The target is a bacterial DUF393 domain-containing protein.

Target sequence: MKPVLIYDHNCAFCRRWVARFKRWDRRDAVALLPLQDPAAPGLARRGVEELRKAVHLVTSDGRVFSGARAVREVCRYLPGGRLIRLCFSLPGVMPLAERAYGWISRRYGPVKD

Starting antibody Fv, with its heavy chain (HC) and light chain (LC) each numbered sequentially: VH: QVQLVESGGGVVQPGRSLRLSCAASGFTDYPYLMHWVRQAPGKGLEWVAVIIILSGSTSYIESVKGRFTISRDNSKNTLYLQMNSLRVEDTAVYYCALRPVGGGLGFSNWGQGTLVTVSS VL: DVVMTQSPLSLAVTLGQPASISCRSTQSLLVYNGVSALNWFQQRPGQSPRRLIYKASNRDSGVPDRFSGSESGTDFTLKISRVEAEDVGLYYCMQGITEAPTFGQGTKVEIK

Structure prediction before any mutation:
């Protein structure tokens, strides 16, 4: 079963990011789901407020990753993404990526509909 | 093409139990929910329960909470509805139905239904 | 809870004539930009339901183009441009904005 990437469809930055991701995902290996879909909270076992804070990935076995960790995990399904994911395994890289994600999310995060 | 086949219906007395099964085949790799929907004789459709396959999250219509349990056996691709403490008003044809995740999609696939009759 | 109200509950139509079924929701069914979670189902006599329309106006695979759906706010309409004998049966609208969907009461379509 395909993993599911949950994103904020009411966020213009998020939609642009997802469009780039979709072009990269040439094999259509990852399903995309707006957090506005009624299935999203139950799928991620997260409230809507938590889903708005960061992108979420629900893996094929039901594990849930958010933010930079979701970005890291989703790369395993993309062309060339295994190399990128390997770079996230280096010491210090994940803490840096988490801080960068937080900064980007605060500056470009979702606005109200 | 997803195919759904219900079984396990029958005639039972009030207070008894039945277990419905829904055998599913032809699954896609796209995320989906499995539902039970019932229709009393001569009446409309009524949603009963849902399970979200990836997460295992479940929900029930209020009238069956505490009495019915929806579950799935991943190894057999089989959906179950355990119905305990059955009442006459639970008499209906029970359908299993598949709902793809996304965009307000409705039930794309329905089984043929299985009749449950609760009477003395 | 989201309540779906259908009108009429029974409809007798002459073959070849148009038919129209209305469905009203107590809440907006918009999920996100431009997408309404309104579904129409057909249940022929003695059969299980089948989906006709999803997202208020999209025909499902294999559904004839004489079926169409439209919306205006919380009001939704299923139209059959020319009723055929095989169109006899029950028609239901259903909201999909919640995990626990709800159905309208159903509309029985008959040939007079």
């Amino acid at each position: 079963m395909k993993p599911v990437l949950i994103y904020d469809h009411n966020c213009a930055f998020c939609r642009r990011w997802v469009a780039r991701f979709k072009r990269w995902d040439r094999r259509d290996a990852v399903a995309l789901l707006p957090l506005q879909d009624p299935a999203a909270p139950g799928l991620a076992r997260r409230g809507v407020e938590e889903l708005r804070k960061a992108v979420h990935l629900v893996t094929s076995d039901g594990r849930v990753f958010s933010g930079a960790r979701a970005v890291r995990e989703v790369c395993r399904y993309l062309p060339g993404g295994r190399l990128i994911r390997l770079c996230f395994s280096l010491p210090g890289v994940m803490p840096l990526a988490e801080r960068a994600y937080g900064w980007i999310s605060r500056r470009y995060g979702p606005v109200k509909d | 093409q997803v195919q759904l086949v219900e079984s396990g219906g029958g005639v039972v007395q009030p207070g008894r139990s039945l277990r419905l099964s829904c055998a599913a085949s032809g699954f896609t790799d796209y995320p989906y929910l499995m539902h039970w929907v019932r229709q009393a004789p001569g009446k409309g459709l009524e949603w009963v329960a849902v399970i979200i396959i990836l997460s295992g999250s479940t929900s029930y219509i209020e009238s069956v909470k505490g009495r019915f349990t929806i579950s799935r056996d991943n190894s057999k691709n089989t959906l179950y509805l355990q119905m305990n403490s059955l009442r006459v008003e639970d008499t209906a044809v029970y359908y299993c139905a598949l709902r793809p995740v996304g965009g307000g999609l409705g039930f794309s696939n329905w089984g043929q239904g299985t009749l449950v009759t609760v009477s003395s | 809870d989201v309540v779906m109200t259908q009108s009429p509950l029974s409809l007798a139509v002459t073959l070849g004539q148009p038919a129209s079924i209305s469905c009203r929701s107590t809440q907006s069914l918009l999920v996100y930009n431009g997408v309404s979670a309104l579904n129409w189902f057909q249940q022929r006599p003695g059969q299980s339901p089948r989906r006709l329309i999803y997202k208020a106006s999209n025909r499902d695979s294999g559904v004839p183009d004489r079926f169409s759906g439209s919306e205006s706010g919380t009001d939704f309409t299923l139209k059959i441009s020319r009723v055929e004998a095989e169109d006899v049966g029950l028609y239901y609208c259903m909201q999909g904005i919640t995990e626990a969907p709800t159905f309208g009461q159903g509309t029985k379509v008959e040939i007079k």

All structures and binding outcomes here are computed predictions, and none has been measured.

## Trial 1: HC 101

The first mutation is HC valine 101 to isoleucine, in CDR-H3, where the valine rests against target Leu33 and Ala39. It is a predicted gain for binding, and this variant becomes the working design.

The isoleucine keeps Leu33 but gives up Ala39. Nearby, HC Arg99 forms a salt bridge with target Asp37, and HC Pro31 picks up target Lys2. The extra carbon may help by settling the loop differently, since the side chain itself finds no new partner.

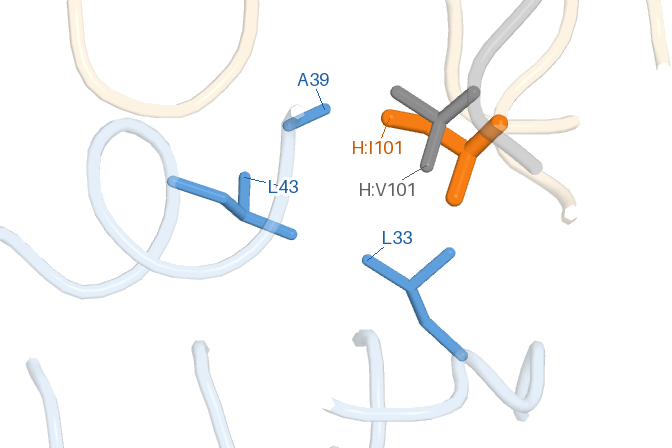
HC valine 101 to isoleucine beside target Leu33, Ala39 and Leu43, with the old side chain gray, the new one orange and target residues blue. Here and below, any dashes link polar atoms that lie close in one sampled model; only those that persist from model to model count as bonds in the text.

## Trial 2: HC 29, 31 and 54

This trial combines HC aspartate 29 to valine, proline 31 to glutamine and leucine 54 to glycine. In CDR-H1, Asp29 touches target Met1 and shares a backbone hydrogen bond with Lys2, while Pro31 meets target Met1, Lys2, Val4 and Ala31. In CDR-H2, Leu54 sits among target Met1, Leu43, Val58 and Ser60.

Together, the mutations are expected to lower affinity sharply, and the working design stays as it is. The complex cannot be modelled with confidence. Removing the leucine side chain and the rigid proline probably weakens the grip around the target's N-terminus, though the three effects cannot be separated.

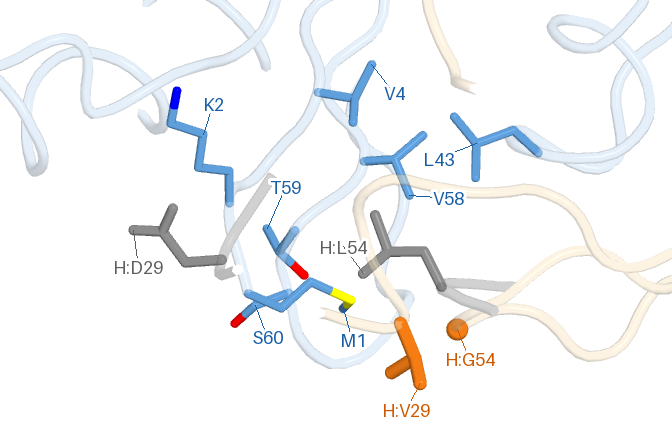
HC leucine 54 to glycine and aspartate 29 to valine, with target Met1, Lys2, Leu43 and Val58.

## Trial 3: HC 54

HC leucine 54 to isoleucine rearranges the side chain that lies against target Met1, Leu43, Val58 and Ser60. In the modelled complex, this is an affinity-reducing change, and it is not kept.

Isoleucine holds Met1 and Ser60 but misses Leu43 and Val58, and the HC Arg99 salt bridge disappears. Branching closer to the backbone seems to cost some reach into this hydrophobic patch, even with the same number of carbons.

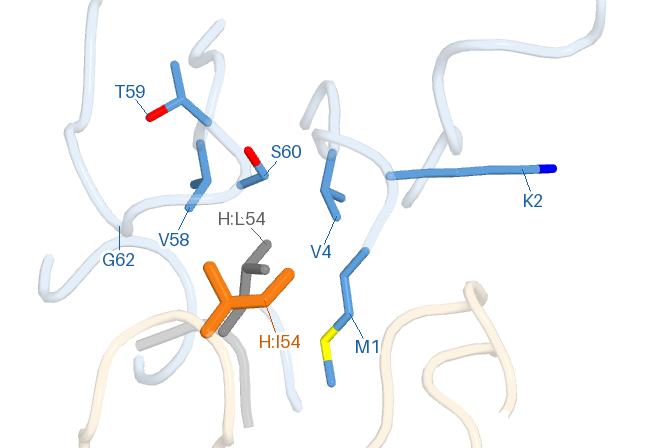
HC leucine 54 to isoleucine, with target Met1, Val4, Val58 and Ser60.

## Trial 4: HC 99

HC arginine 99 to tyrosine replaces the CDR-H3 residue that pairs with target Asp37. With it, the predicted association seems to deteriorate, so the arginine stays.

Tyrosine makes no consistent contact with the target. HC Ser55 gains a contact with target Arg45, but HC Pro31 loses Lys2 and HC Leu54 loses Val58. The simplest reading is that a neutral ring cannot stand in for a long, positive side chain facing an aspartate.

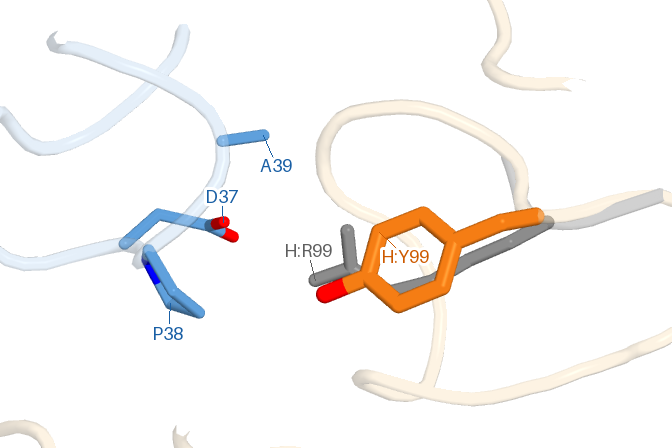
HC arginine 99 to tyrosine, with target Asp37, Pro38 and Ala39.

## Trial 5: HC 31 and 102, LC 99

Here HC proline 31 to methionine and glycine 102 to arginine come with LC glutamate 99 to asparagine. HC Pro31 touches target Met1, Lys2, Val4 and Ala31. HC Gly102 only grazes target Leu33 and Asp37, and LC Glu99, in CDR-L3, brushes Pro38.

The predicted effect is that binding gets much weaker, and all three are dropped. No reliable binding arrangement emerges. Losing proline and glycine could reshape two loops at once, and arginine may not fit so close to the target, but neither idea is tested alone.

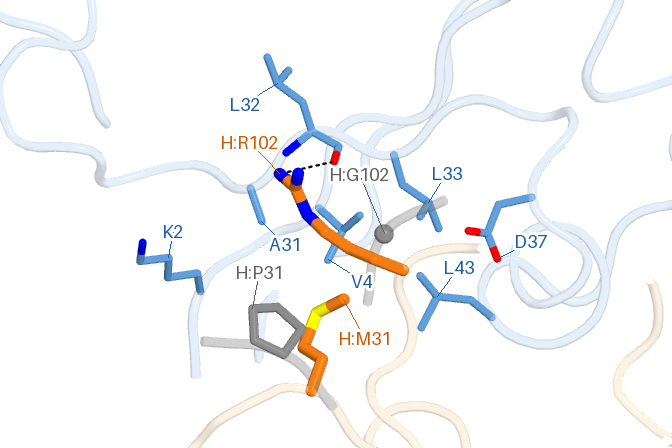
HC proline 31 to methionine and glycine 102 to arginine, with target Lys2, Val4, Ala31, Leu33 and Asp37.

## Trial 6: HC 54

HC leucine 54 to asparagine puts an amide where the leucine meets target Met1, Leu43, Val58 and Ser60. In the prediction it appears to impair binding, and the working design is unchanged.

Only the Met1 contact survives. HC Pro31, Tyr32 and Ser57 also lose contacts with target Lys2, Met1 and Gly42, respectively, although HC Ser55 gains one with Arg45. Asparagine is roughly leucine's shape, so its polarity is probably a poor match for these mostly nonpolar neighbours.

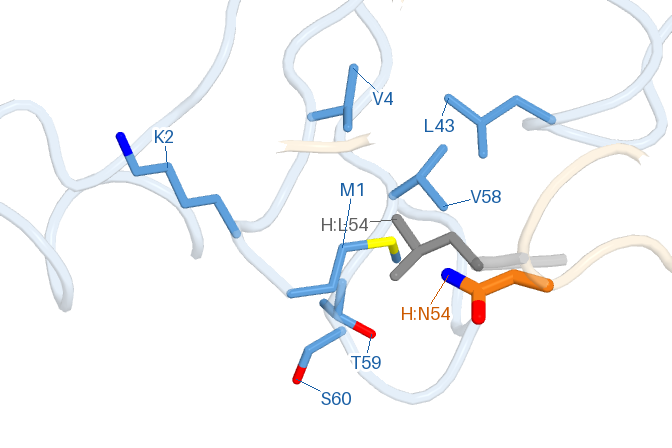
HC leucine 54 to asparagine, with target Met1, Leu43, Val58 and Ser60.

## Trial 7: HC 30, 54 and 103

The mutations are HC tyrosine 30 to aspartate, leucine 54 to tryptophan and glycine 103 to tryptophan. Tyr30 leans on target Ala31, Leu54 occupies the patch by target Met1 and Leu43, and the Gly103 backbone hydrogen-bonds to target Asp37.

The set is a large predicted loss for binding and is discarded. The prediction does not settle on a trustworthy complex. Two tryptophans may be too bulky for these close approaches, and the aspartate's own contribution is unknown.

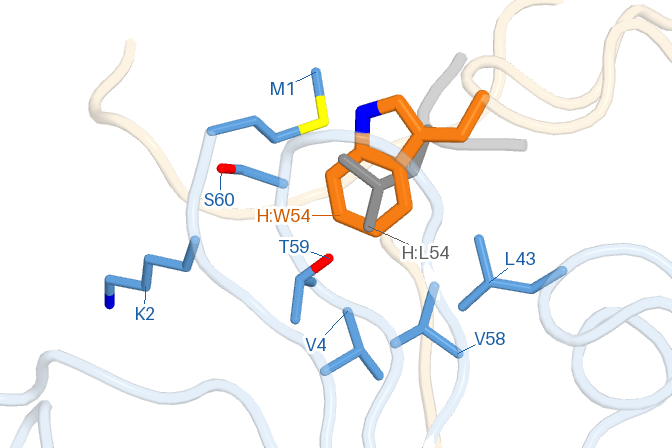
HC leucine 54 to tryptophan, with target Met1, Leu43, Val58 and Ser60.

## Trial 8: HC 52, LC 32 and 96

HC isoleucine 52 to tryptophan is joined by LC tyrosine 32 to asparagine and glycine 96 to phenylalanine. HC Ile52 lies against target Gly42 and Leu43. LC Tyr32, in CDR-L1, covers target His9 and Pro34, and LC Gly96 is just within reach of Pro38.

These mutations are expected to lower affinity substantially, so none is carried forward. Yet the tryptophan keeps both partners and adds Ala39, including a hydrogen bond to its backbone. The asparagine still meets His9 and Pro34, and the phenylalanine only skims Pro38. The contacts do not explain the drop.

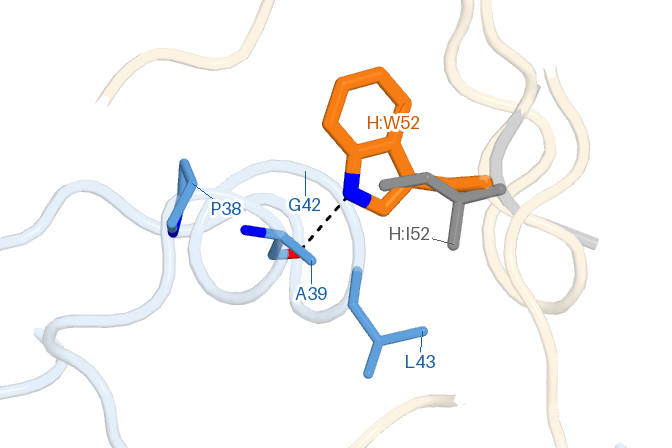
HC isoleucine 52 to tryptophan, with target Pro38, Ala39, Gly42 and Leu43.

## Trial 9: HC 101, LC 32 and 97

HC isoleucine 101 to valine restores the starting residue, alongside LC tyrosine 32 to phenylalanine and isoleucine 97 to proline. HC Ile101 touches target Leu33, LC Tyr32 touches His9 and Pro34, and LC Ile97 makes glancing contact with Pro38.

In the modelled complex, the combination is strongly affinity-reducing, and the working design stands. The antibody now docks differently: HC Val101 meets target His9, Pro34 and Gln36, LC Phe32 moves to Pro38, Pro41 and Gly42, and LC Pro97 has no lasting partner. Valine was compatible with the original orientation, so the shift probably involves the LC mutations.

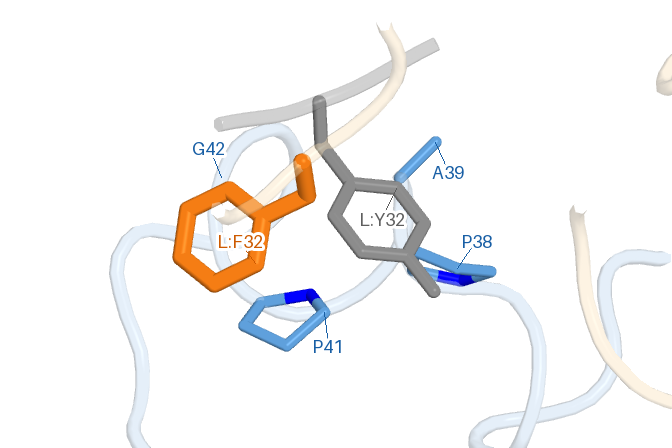
LC tyrosine 32 to phenylalanine near target Pro38, Ala39, Pro41 and Gly42, with the old binder laid onto the new pose.

## Trial 10: HC 52, 53 and 54

Three adjacent CDR-H2 residues change: HC isoleucine 52 to leucine, isoleucine 53 to arginine and leucine 54 to proline. Ile52 contacts target Gly42 and Leu43, Ile53 contacts target Met1, and Leu54 spans target Met1, Leu43, Val58 and Ser60.

The predicted association seems to deteriorate markedly, and the variant is set aside. HC Leu52 adds Ala39, HC Arg53 keeps Met1, and HC Pro54 trades Leu43 for Gly62. The HC Gly104 backbone gains a hydrogen bond to target Asp37. However, HC Ser57 loses its hydrogen bond to Gly42, HC Tyr32 leaves Met1, and the HC Arg99 salt bridge breaks. A distorted CDR-H2 is a plausible cause.

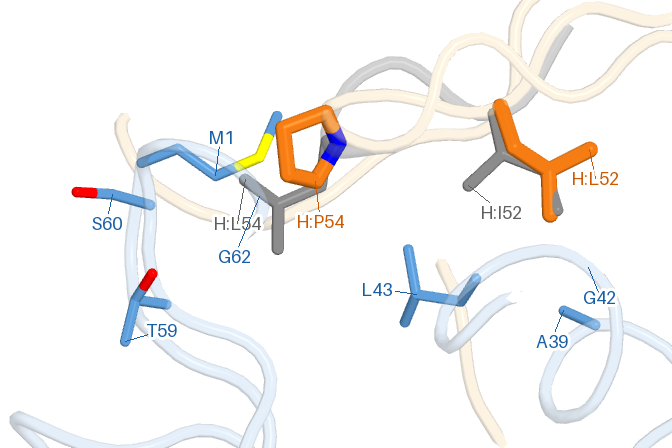
HC leucine 54 to proline and isoleucine 52 to leucine, with target Met1, Ala39, Gly42, Leu43 and Gly62.

## Trial 11: HC 52, 55 and 99

This variant carries HC isoleucine 52 to valine, serine 55 to histidine and arginine 99 to valine. Ile52 and Ser55 both touch target Leu43, and Ile52 also touches Gly42. The serine hydroxyl hydrogen-bonds to the Gly42 backbone, and the serine backbone bonds to target Arg45. HC Arg99 pairs with target Asp37.

The likely effect, as computed, is much weaker binding, so the working design is retained. The antibody cannot be placed with confidence. Giving up a short hydrogen-bonding side chain and a salt bridge together may remove too much of the polar anchoring.

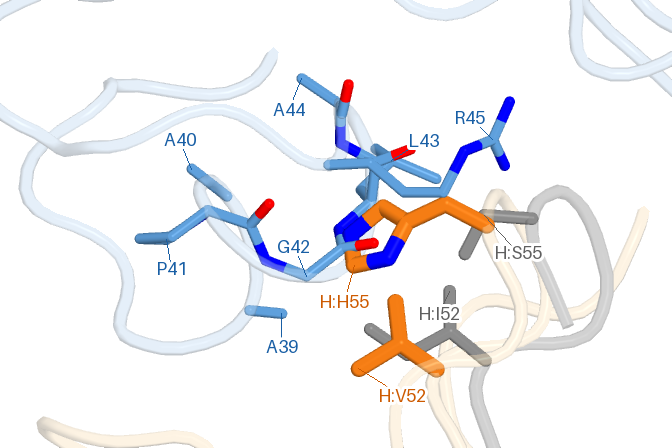
HC serine 55 to histidine and isoleucine 52 to valine near target Gly42, Leu43 and Arg45, with the variant laid onto the earlier design's pose.

## Trial 12: LC 99

LC glutamate 99 to leucine changes a CDR-L3 residue that only brushes target Pro38. In the prediction it appears to improve binding, and it joins the working design.

The leucine reaches target Ala39. A hydrophobic side chain probably suits the Pro38 and Ala39 surface better than a carboxylate, particularly with the acidic Asp37 next door. The gain comes even though the HC Arg99 salt bridge is absent from this model.

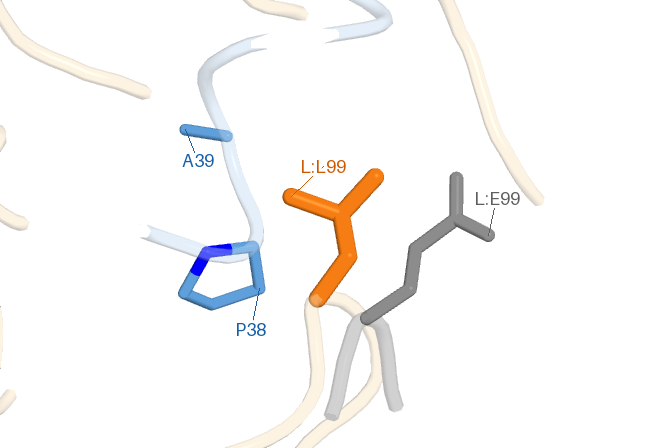
LC glutamate 99 to leucine, with target Pro38 and Ala39.

## Trial 13: HC 30 and 54, LC 33

HC tyrosine 30 to glutamate and leucine 54 to isoleucine are combined with LC asparagine 33 to glutamate. HC Tyr30 touches target Ala31, HC Leu54 touches Met1, Leu43, Val58 and Ser60, and LC Asn33, in CDR-L1, touches His9.

The set is a predicted gain for binding, and all three enter the working design. HC Glu30 forms a salt bridge with target Lys2, although it also lies near the like-charged Asp28. HC Ile54 touches Met1 and Leu43, and LC Glu33 has no stable contact. The HC Arg99 salt bridge returns, LC Val31 takes over target Gln36 from LC Tyr32, and HC Pro31 loses Lys2.

The new charge pair is an appealing explanation, but no variant isolates it. Isoleucine 54 alone was unfavorable in an earlier background, so it may simply be carried by its companions.

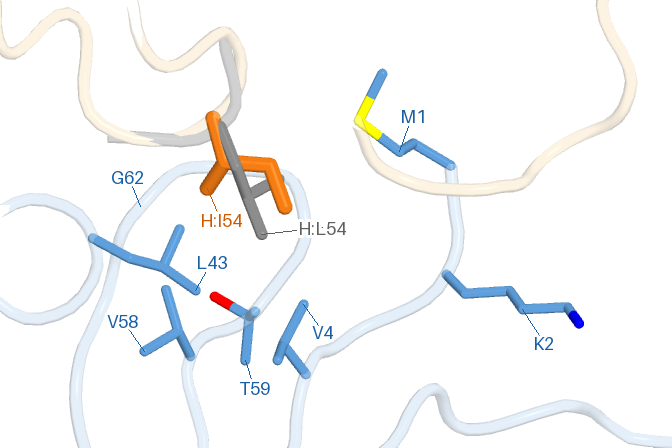
HC leucine 54 to isoleucine, with target Met1, Lys2, Leu43 and Val58.

## Trial 14: LC 32

LC tyrosine 32 to alanine removes the ring that lies against target His9 and Pro34. It is expected to lower affinity greatly, and the tyrosine is kept.

Alanine still reaches His9 but loses Pro34. Aromatic rings stack well against proline and histidine, and a methyl group probably leaves much of that surface uncovered.

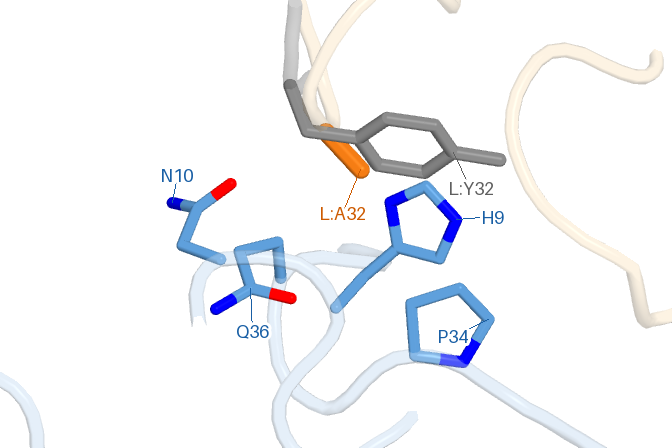
LC tyrosine 32 to alanine, with target His9, Asn10, Pro34 and Gln36.

## Trial 15: LC 97

LC isoleucine 97 to tyrosine alters a CDR-L3 residue at the fringe of target Pro38. In the modelled complex, this is roughly an affinity-neutral change, and it is not adopted.

The tyrosine makes the same marginal contact, which suggests that extra bulk here finds little target surface to use.

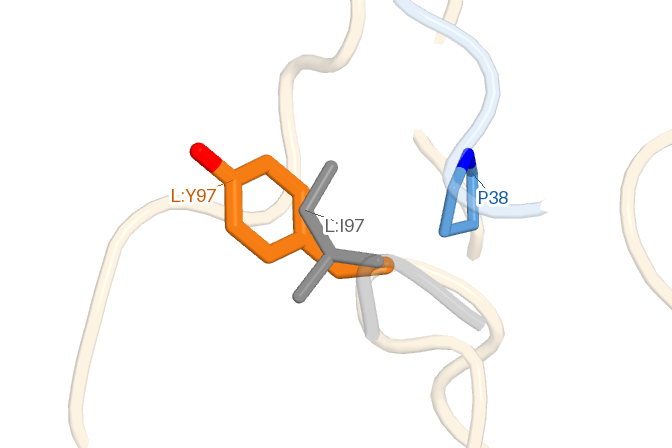
LC isoleucine 97 to tyrosine, with target Pro38.

## The overall best design

The best design comes from trial 13. It carries HC tyrosine 30 to glutamate, leucine 54 to isoleucine and valine 101 to isoleucine, with LC asparagine 33 to glutamate and glutamate 99 to leucine. It is predicted to bind far better than the start, and its interface is modelled with confidence.

Final sequence: VH: QVQLVESGGGVVQPGRSLRLSCAASGFTDEPYLMHWVRQAPGKGLEWVAVIIIISGSTSYIESVKGRFTISRDNSKNTLYLQMNSLRVEDTAVYYCALRPIGGGLGFSNWGQGTLVTVSS VL: DVVMTQSPLSLAVTLGQPASISCRSTQSLLVYEGVSALNWFQQRPGQSPRRLIYKASNRDSGVPDRFSGSESGTDFTLKISRVEAEDVGLYYCMQGITLAPTFGQGTKVEIK

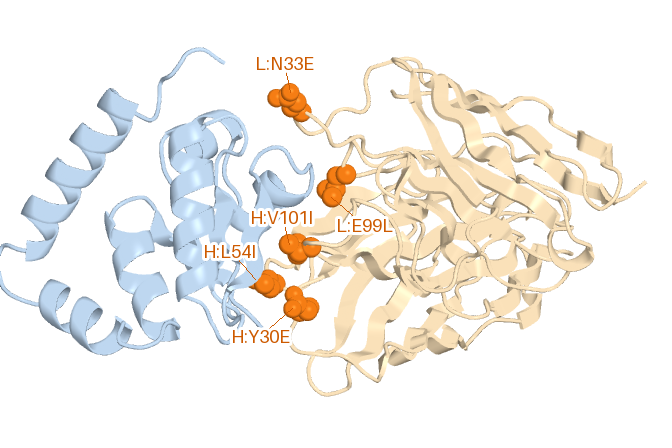
The whole final complex, with the target pale blue, the binder pale orange and side chains that differ from the start shown as orange spheres.

## What this target wants

The predictions favor aliphatic side chains on the target's nonpolar patches: isoleucine at HC 101 against Leu33, leucine at LC 99 against Pro38 and Ala39, and HC 52 to 54 across Met1, Gly42 and Leu43. At HC 54, leucine beats both isoleucine and asparagine in single comparisons, although the best design carries isoleucine. They also favor the tyrosine ring at LC 32, over target His9 and Pro34.

Around these patches, the favored design pairs HC Arg99 with target Asp37 and HC Glu30 with Lys2, the latter supported only in combination. It keeps small serines at HC 55 and 57 bonded to the Gly42 backbone, the HC Asp29 backbone bonded to Lys2, and HC Pro31 against Met1, Val4 and Ala31.

The predictions argue against a polar residue at HC 54, trimming LC Tyr32 or giving up HC Arg99. Combinations that replace HC Pro31, enlarge the CDR-H3 glycines, or put tryptophan or proline into CDR-H2 also fare badly, though the blame within them remains unassigned.